Designing a small binder for a winged helix-turn-helix domain

The binder covers a mostly helical surface on a winged helix-turn-helix domain-containing protein from Alteromonadaceae, reaching over to the neighbouring strands. Every structure and binding effect described here is computed, and nothing has been measured.

The target sequence is: MKDDTTPNNGCNANPNKQDTSAATQRNQIIAFINKHQSANTPEIRRIGIMAPAPRIFELRQQGYKIEKVLERYTDEEGKTHSGVARYYFANNPPANLFDSEVIAA

The 81-residue starting binder is: SNIRRIIKKMKRLLKRGKYSGDVRELVNDVIEVLESILKANGTKAETITVKDVIELLDDFAGENDDDDDELKEFIKEFLNA

This is the structural model for those sequences.
Amino acid sequence: MKDDTTPNNGCNANPNKQDTSAATQRNQIIAFINKHQSANTPEIRRIGIMAPAPRIFELRQQGYKIEKVLERYTDEEGKTHSGVARYYFANNPPANLFDSEVIAA
Amino acid sequence: SNIRRIIKKMKRLLKRGKYSGDVRELVNDVIEVLESILKANGTKAETITVKDVIELLDDFAGENDDDDDELKEFIKEFLNA
């Protein structure tokens, strides 16, 4: 067996973990929007992505056409938030996107 | 490069401006995103525009429930400087 006997040579075990982690989050957002047709900030945070804006920015830089509208969102405590970003792919907007509660960006 | 110029301008505005800690943290977070993209893919990073950066700033501000007049002032100075 011709193996390298120094696999742990100075913390080089997984140099790409940061990039893989960001790519995983981007793929999770894509999958969520494909399944649900859109995603708002609280929904993205519920799947473990605490800062959606950088991920959306990166997806846009990769060529995804992602639009944003602002909406009213009532959380599980019953508190209403205005100006909550809801993201969707421009080529497949959700059917109810233009209901009266959408706040134009 | 265009993105390096954008980052440098943002840092200069933070250094010269009298922005609150919240606005400074938000802008520094945006700078970190831009620097990360530049490090990972310099060629793609060169296509980033001022408009793209303003959209990122605006998206970040909305995530933090921060409708701050100071952020609007930062964006105004960023566009004019």

Each round edits the best binder so far, called the reference, and is compared with it. Edited residues always belong to the binder.

What happens with Lys44Gln and Leu56Val? Lys44 hydrogen-bonds to the backbone of target Gln61, and Leu56 rests on target Ala53 and Phe57. The pair brings a predicted loss, and the model cannot place the binder reliably. Shorter side chains may fall short of their partners, though either edit could be responsible.

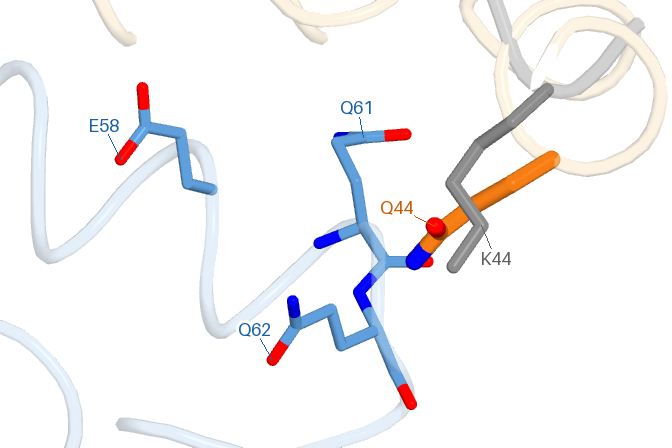
Lys44Gln near target Glu58, Gln61 and Gln62, with the old side chain gray, the new one orange and target residues blue. Each close-up shows one of several predicted models, with close polar atoms joined by dashes; the description keeps to bonds found in a majority of the models.

How does Lys44Asp fare alongside Asp59His? Lys44 meets target Gln61, while Asp59 touches target Ala53 and forms salt bridges with target Arg60 and Lys68. The variant scores far below the reference, with no dependable pose. Removing an acid from between two positive groups is a plausible cause, as is reversing the charge at 44.

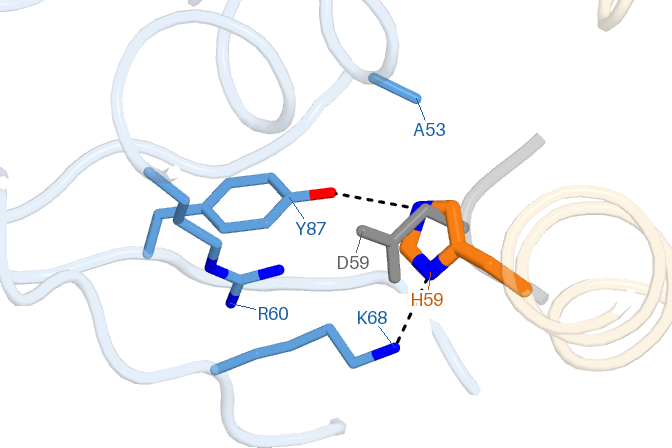
Asp59His with target Ala53, Arg60, Lys68 and Tyr87.

What follows from Ile37Val and Glu63Gly? Ile37 lies against target Phe57 and Glu58. Glu63 touches target Thr41, Pro52 and Ala53 and hydrogen-bonds with target Arg45 and Ala53. The predicted loss is large and the placement uncertain. Valine offers less surface and glycine may loosen the helix, but their effects cannot be separated.

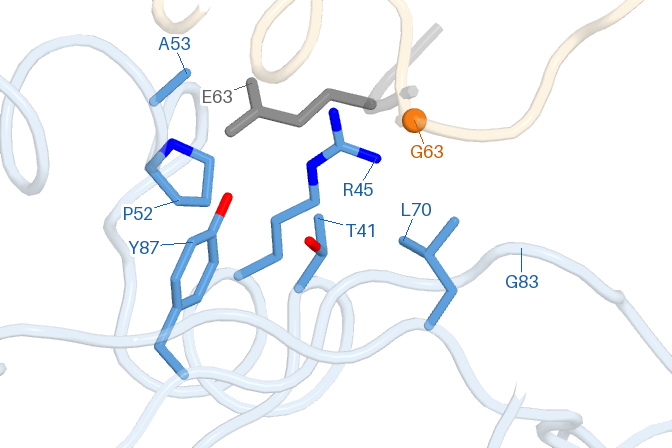
Glu63Gly, overlaid on the earlier pose, near target Thr41, Arg45, Pro52 and Ala53.

Does Asp67Asn matter? Asp67 sits in a loop without lasting target contact. The prediction is essentially unchanged, so the reference stays. Asparagine also stays clear of the target, suggesting that this charge matters little.

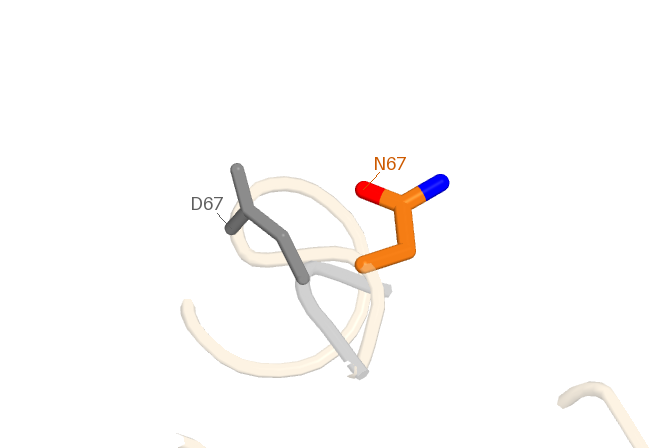
Asp67Asn, with no target residue close enough to draw.

What about Val50Thr with Asp58Glu, both in the fourth helix? Val50 has no regular partner, and Asp58 forms a salt bridge with target Lys68. The pair comes out ahead in the prediction and becomes the reference. Neither new residue holds a steady contact. Instead, binder Glu55 pairs with target Lys68, Ile37 reaches target Gln61 and Leu56 reaches target Pro54, while other contacts lapse, including binder Asp59's bridge to target Arg60. The interface may settle differently, but the contacts do not explain the gain.

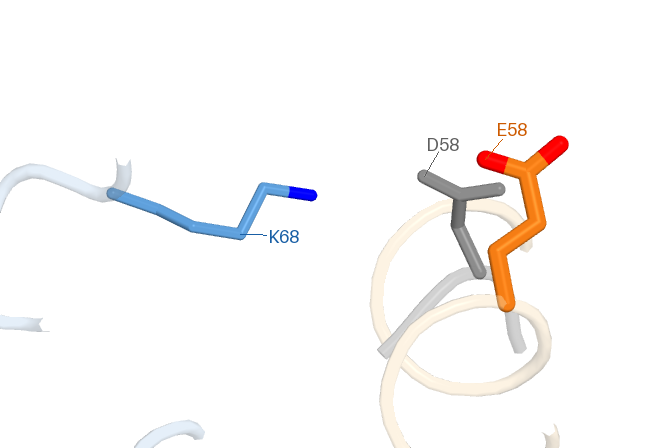
Asp58Glu beside target Lys68.

What does Glu55Tyr do? Glu55 now forms a salt bridge with target Lys68. This edit scores far below the reference. Tyrosine only grazes the lysine, and binder Val33 replaces Leu56 against target Pro54. A bulky, neutral ring probably makes a poor substitute for an acid beside this positive patch.

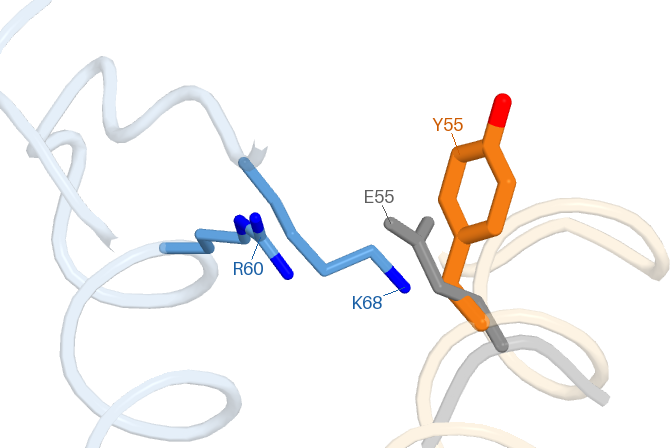
Glu55Tyr with target Arg60 and Lys68.

How do Leu56Gln and Phe60Thr turn out? Leu56 covers target Ala53, Pro54 and Phe57, and Phe60 touches target Ala51 and Pro54. The variant falls far behind in the prediction and finds no reliable placement. Both edits bring polar groups to a nonpolar surface, where burying them is likely costly.

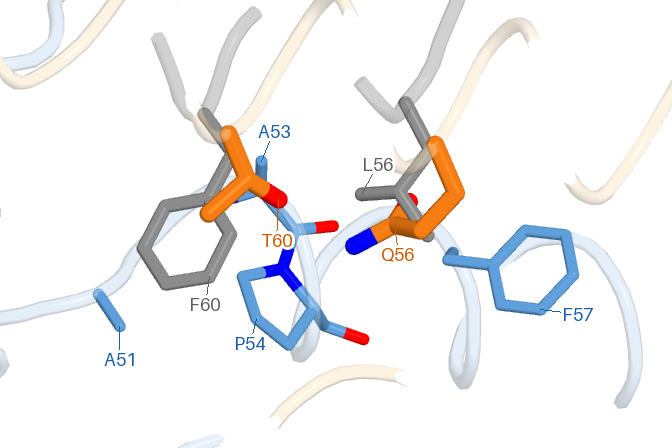
Leu56Gln and Phe60Thr with target Ala51, Ala53, Pro54 and Phe57.

Where do Asp52Phe and Glu63Asp lead? Asp52 leans on target Phe57, while Glu63 sits against target Thr41 and Ala51 through Ala53 and keeps its hydrogen bonds. The variant scores about level and is not kept. The binder adopts a different pose, with Phe52 on target Ala53, Pro54 and Phe57 and Asp63 just brushing target His81. New nonpolar contact may offset what position 63 gives up.

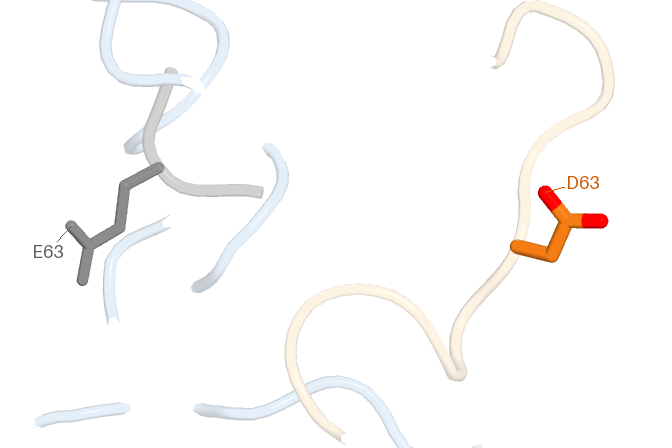
Glu63Asp, with the old binder overlaid on the new pose and no target residue close enough to draw.

And Glu63Met by itself? Glu63 hydrogen-bonds with target Arg45 and Ala53, beside target Pro52. The result is a large predicted loss, with no trustworthy pose. A long, nonpolar side chain may be ill suited to this partly polar spot.

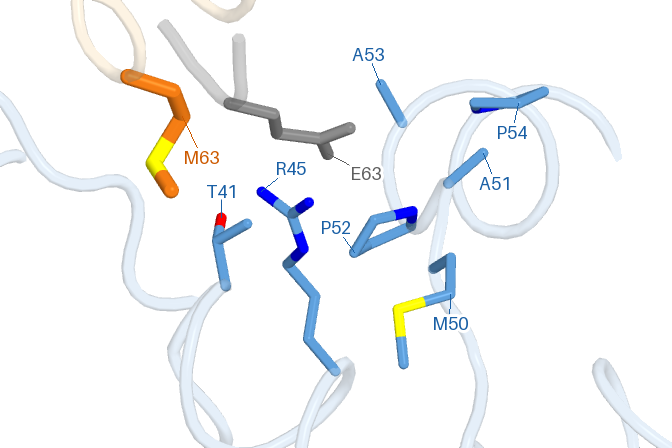
Glu63Met near target Thr41, Arg45, Pro52 and Ala53.

What comes of Glu55Leu, again at the residue paired with target Lys68? It scores below the reference, though less severely than tyrosine did. Leucine hardly reaches the lysine. Both replacements are uncharged, which suggests that this position benefits from an acid.

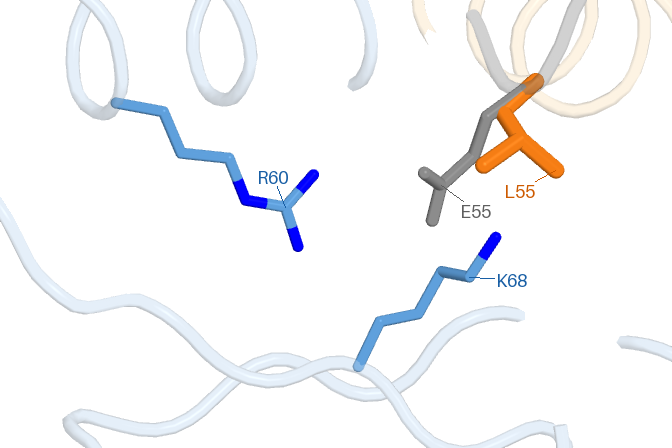
Glu55Leu with target Arg60 and Lys68.

How does the prediction respond to Lys44Met and Asp65Gly? In this reference, Lys44 only skims target Gln61, and Asp65 only skims target His81. The pair comes out behind. Met44 settles against target Gln61 and Gln62, Gly65 has no steady partner, and binder Val33 reaches target Pro54. However, binder Ile37 loses target Gln61 and Glu55 loses its salt bridge, which may outweigh the added contacts.

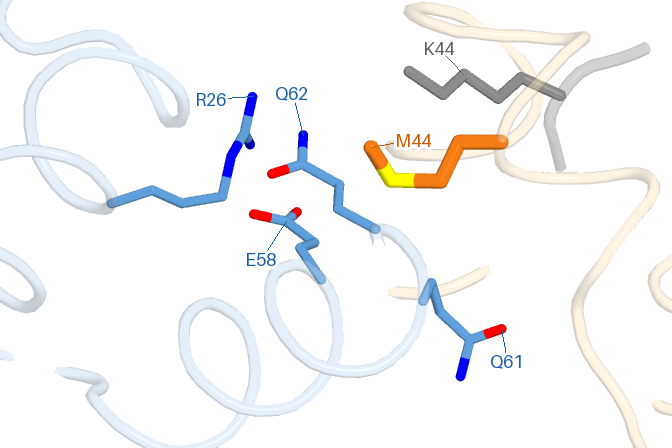
Lys44Met, with the old binder overlaid on the new pose, near target Glu58, Gln61 and Gln62.

What is the effect of Ile37Lys with Asp59Asn? Ile37 contacts target Phe57 and Gln61, and Asp59 pairs with target Lys68. The predicted loss is large, and the binder's position is unresolved. One edit puts a charge against an aromatic ring and the other removes a salt-bridging acid, so either could account for it.

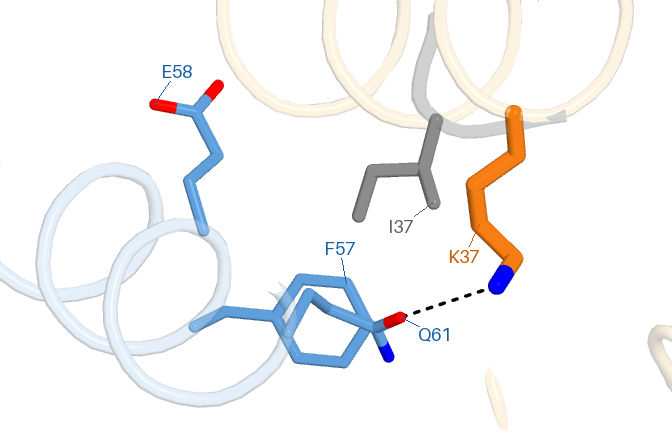
Ile37Lys with target Phe57, Glu58 and Gln61.

What if the same isoleucine, against target Phe57 and Gln61, undergoes Ile37Phe alone? This gives a predicted gain and a new reference. Phe37 spans target Phe57, Glu58 and Gln61, and its broad ring probably covers this helix face more fully. Binder Asp59 regains target Ala53 and Arg60, and Val33 meets target Pro54. Binder Glu55 loses its bridge to target Lys68, and Leu56 and Phe60 give up some contact, so that particular bridge appears dispensable here.

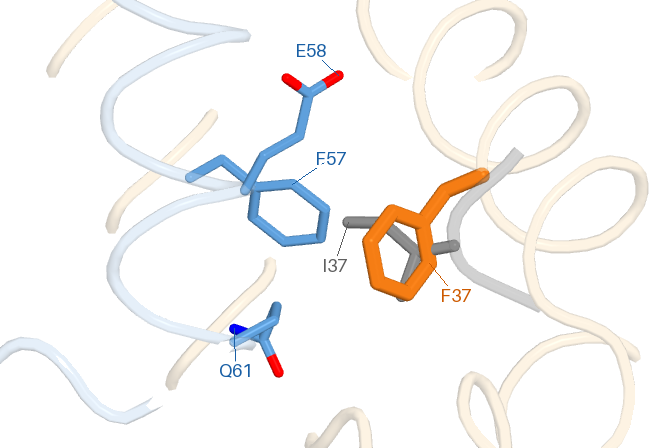
Ile37Phe with target Phe57, Glu58 and Gln61.

What do Glu58Asp and Glu63Ala change? Glu58 makes only glancing contact with target Lys68, while Glu63 touches target Pro52 and Ala53 and hydrogen-bonds to the latter's backbone. The prediction hardly moves, and the reference stands. Asp58 remains marginal, Ala63 just brushes target Arg45, and binder Ile48 loses target Gln61. Glutamate therefore seems optional at 63 in this setting, where a small, helix-friendly residue may fit more easily than methionine did earlier.

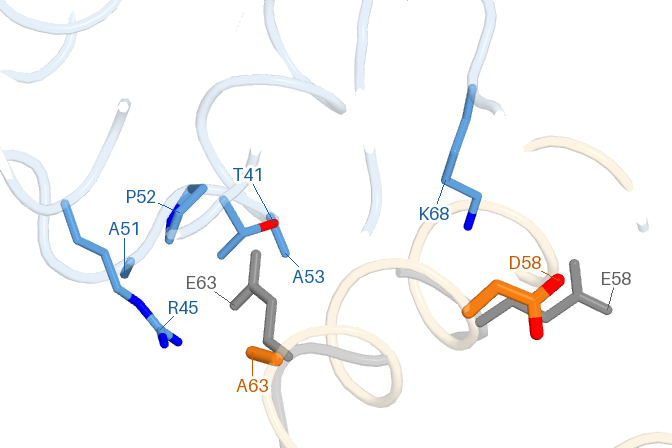
Glu58Asp and Glu63Ala near target Arg45, Pro52, Ala53 and Lys68.

How about Asp59Glu, which adds a single carbon? Asp59 touches target Ala53 and Tyr87 and bridges target Arg60 and Lys68. The edit comes out behind in the prediction. Glu59 keeps both bridges and Tyr87 but leaves Ala53 to lie along Lys68, while binder Phe60 picks up target Ala51. With charge preserved, the shorter acid probably fits more snugly.

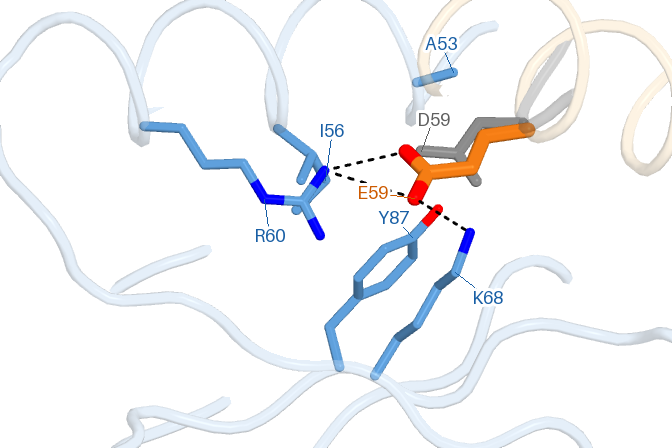
Asp59Glu, with the old binder overlaid on the new pose, near target Ala53, Arg60, Lys68 and Tyr87.

What results from Ile48Val and Phe60Val? Ile48, in a loop, contacts target Phe57 and Gln61, and Phe60 rests on target Ala53 and Pro54. The pair scores above the reference and is carried forward. Val48 keeps both partners, Val60 only grazes target Ala53, and binder Asp52 gains a hydrogen bond to target Gln61. Less bulk may let the binder seat better, though neither edit can be credited alone.

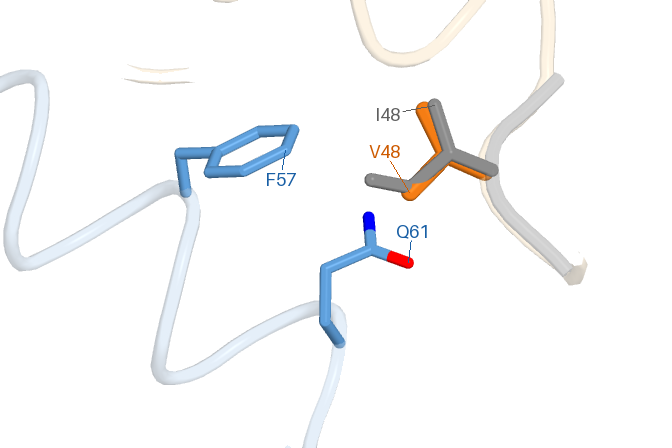
Ile48Val with target Phe57 and Gln61.

That design is the best overall, carrying Ile37Phe, Ile48Val, Val50Thr, Asp58Glu and Phe60Val. It scores far above the start, with a confidently predicted interface.

Its sequence is: SNIRRIIKKMKRLLKRGKYSGDVRELVNDVIEVLESFLKANGTKAETVTTKDVIELLEDVAGENDDDDDELKEFIKEFLNA

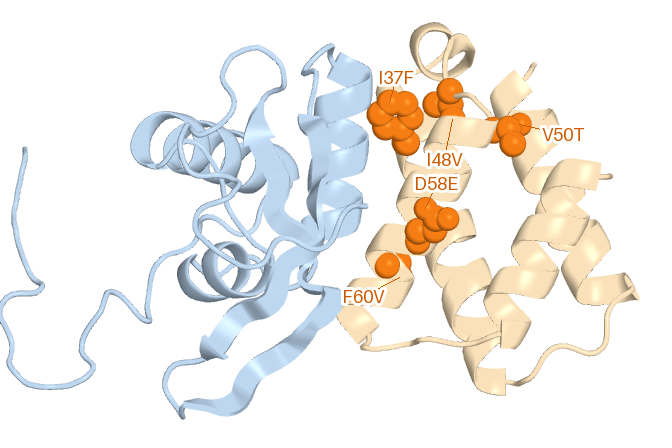
The final complex, with the target pale blue, the binder pale orange and side chains that differ from the start as orange spheres.

The predictions favor nonpolar cover over target Ala53, Pro54 and Phe57, supplied by binder Val33, Leu34, Phe37, Val48 and Leu56. The aromatic ring at 37 has the clearest support, while valine suffices at 48 and 60. They also favor acids facing target Arg60 and Lys68: a short aspartate at 59, and a glutamate at 55, which ends up paired with Arg60. At the edges, binder Asp52 hydrogen-bonds to target Gln61, and Glu63 to target Arg45 and Ala53, although alanine at 63 is tolerated in one pairing.

The single edits argue against uncharged bulk at 55, a longer acid at 59 and methionine at 63. Paired edits suggest, less firmly, avoiding polar or charged replacements at 37, 56 and 60, keeping the charge at 59 and leaving Lys44 in place.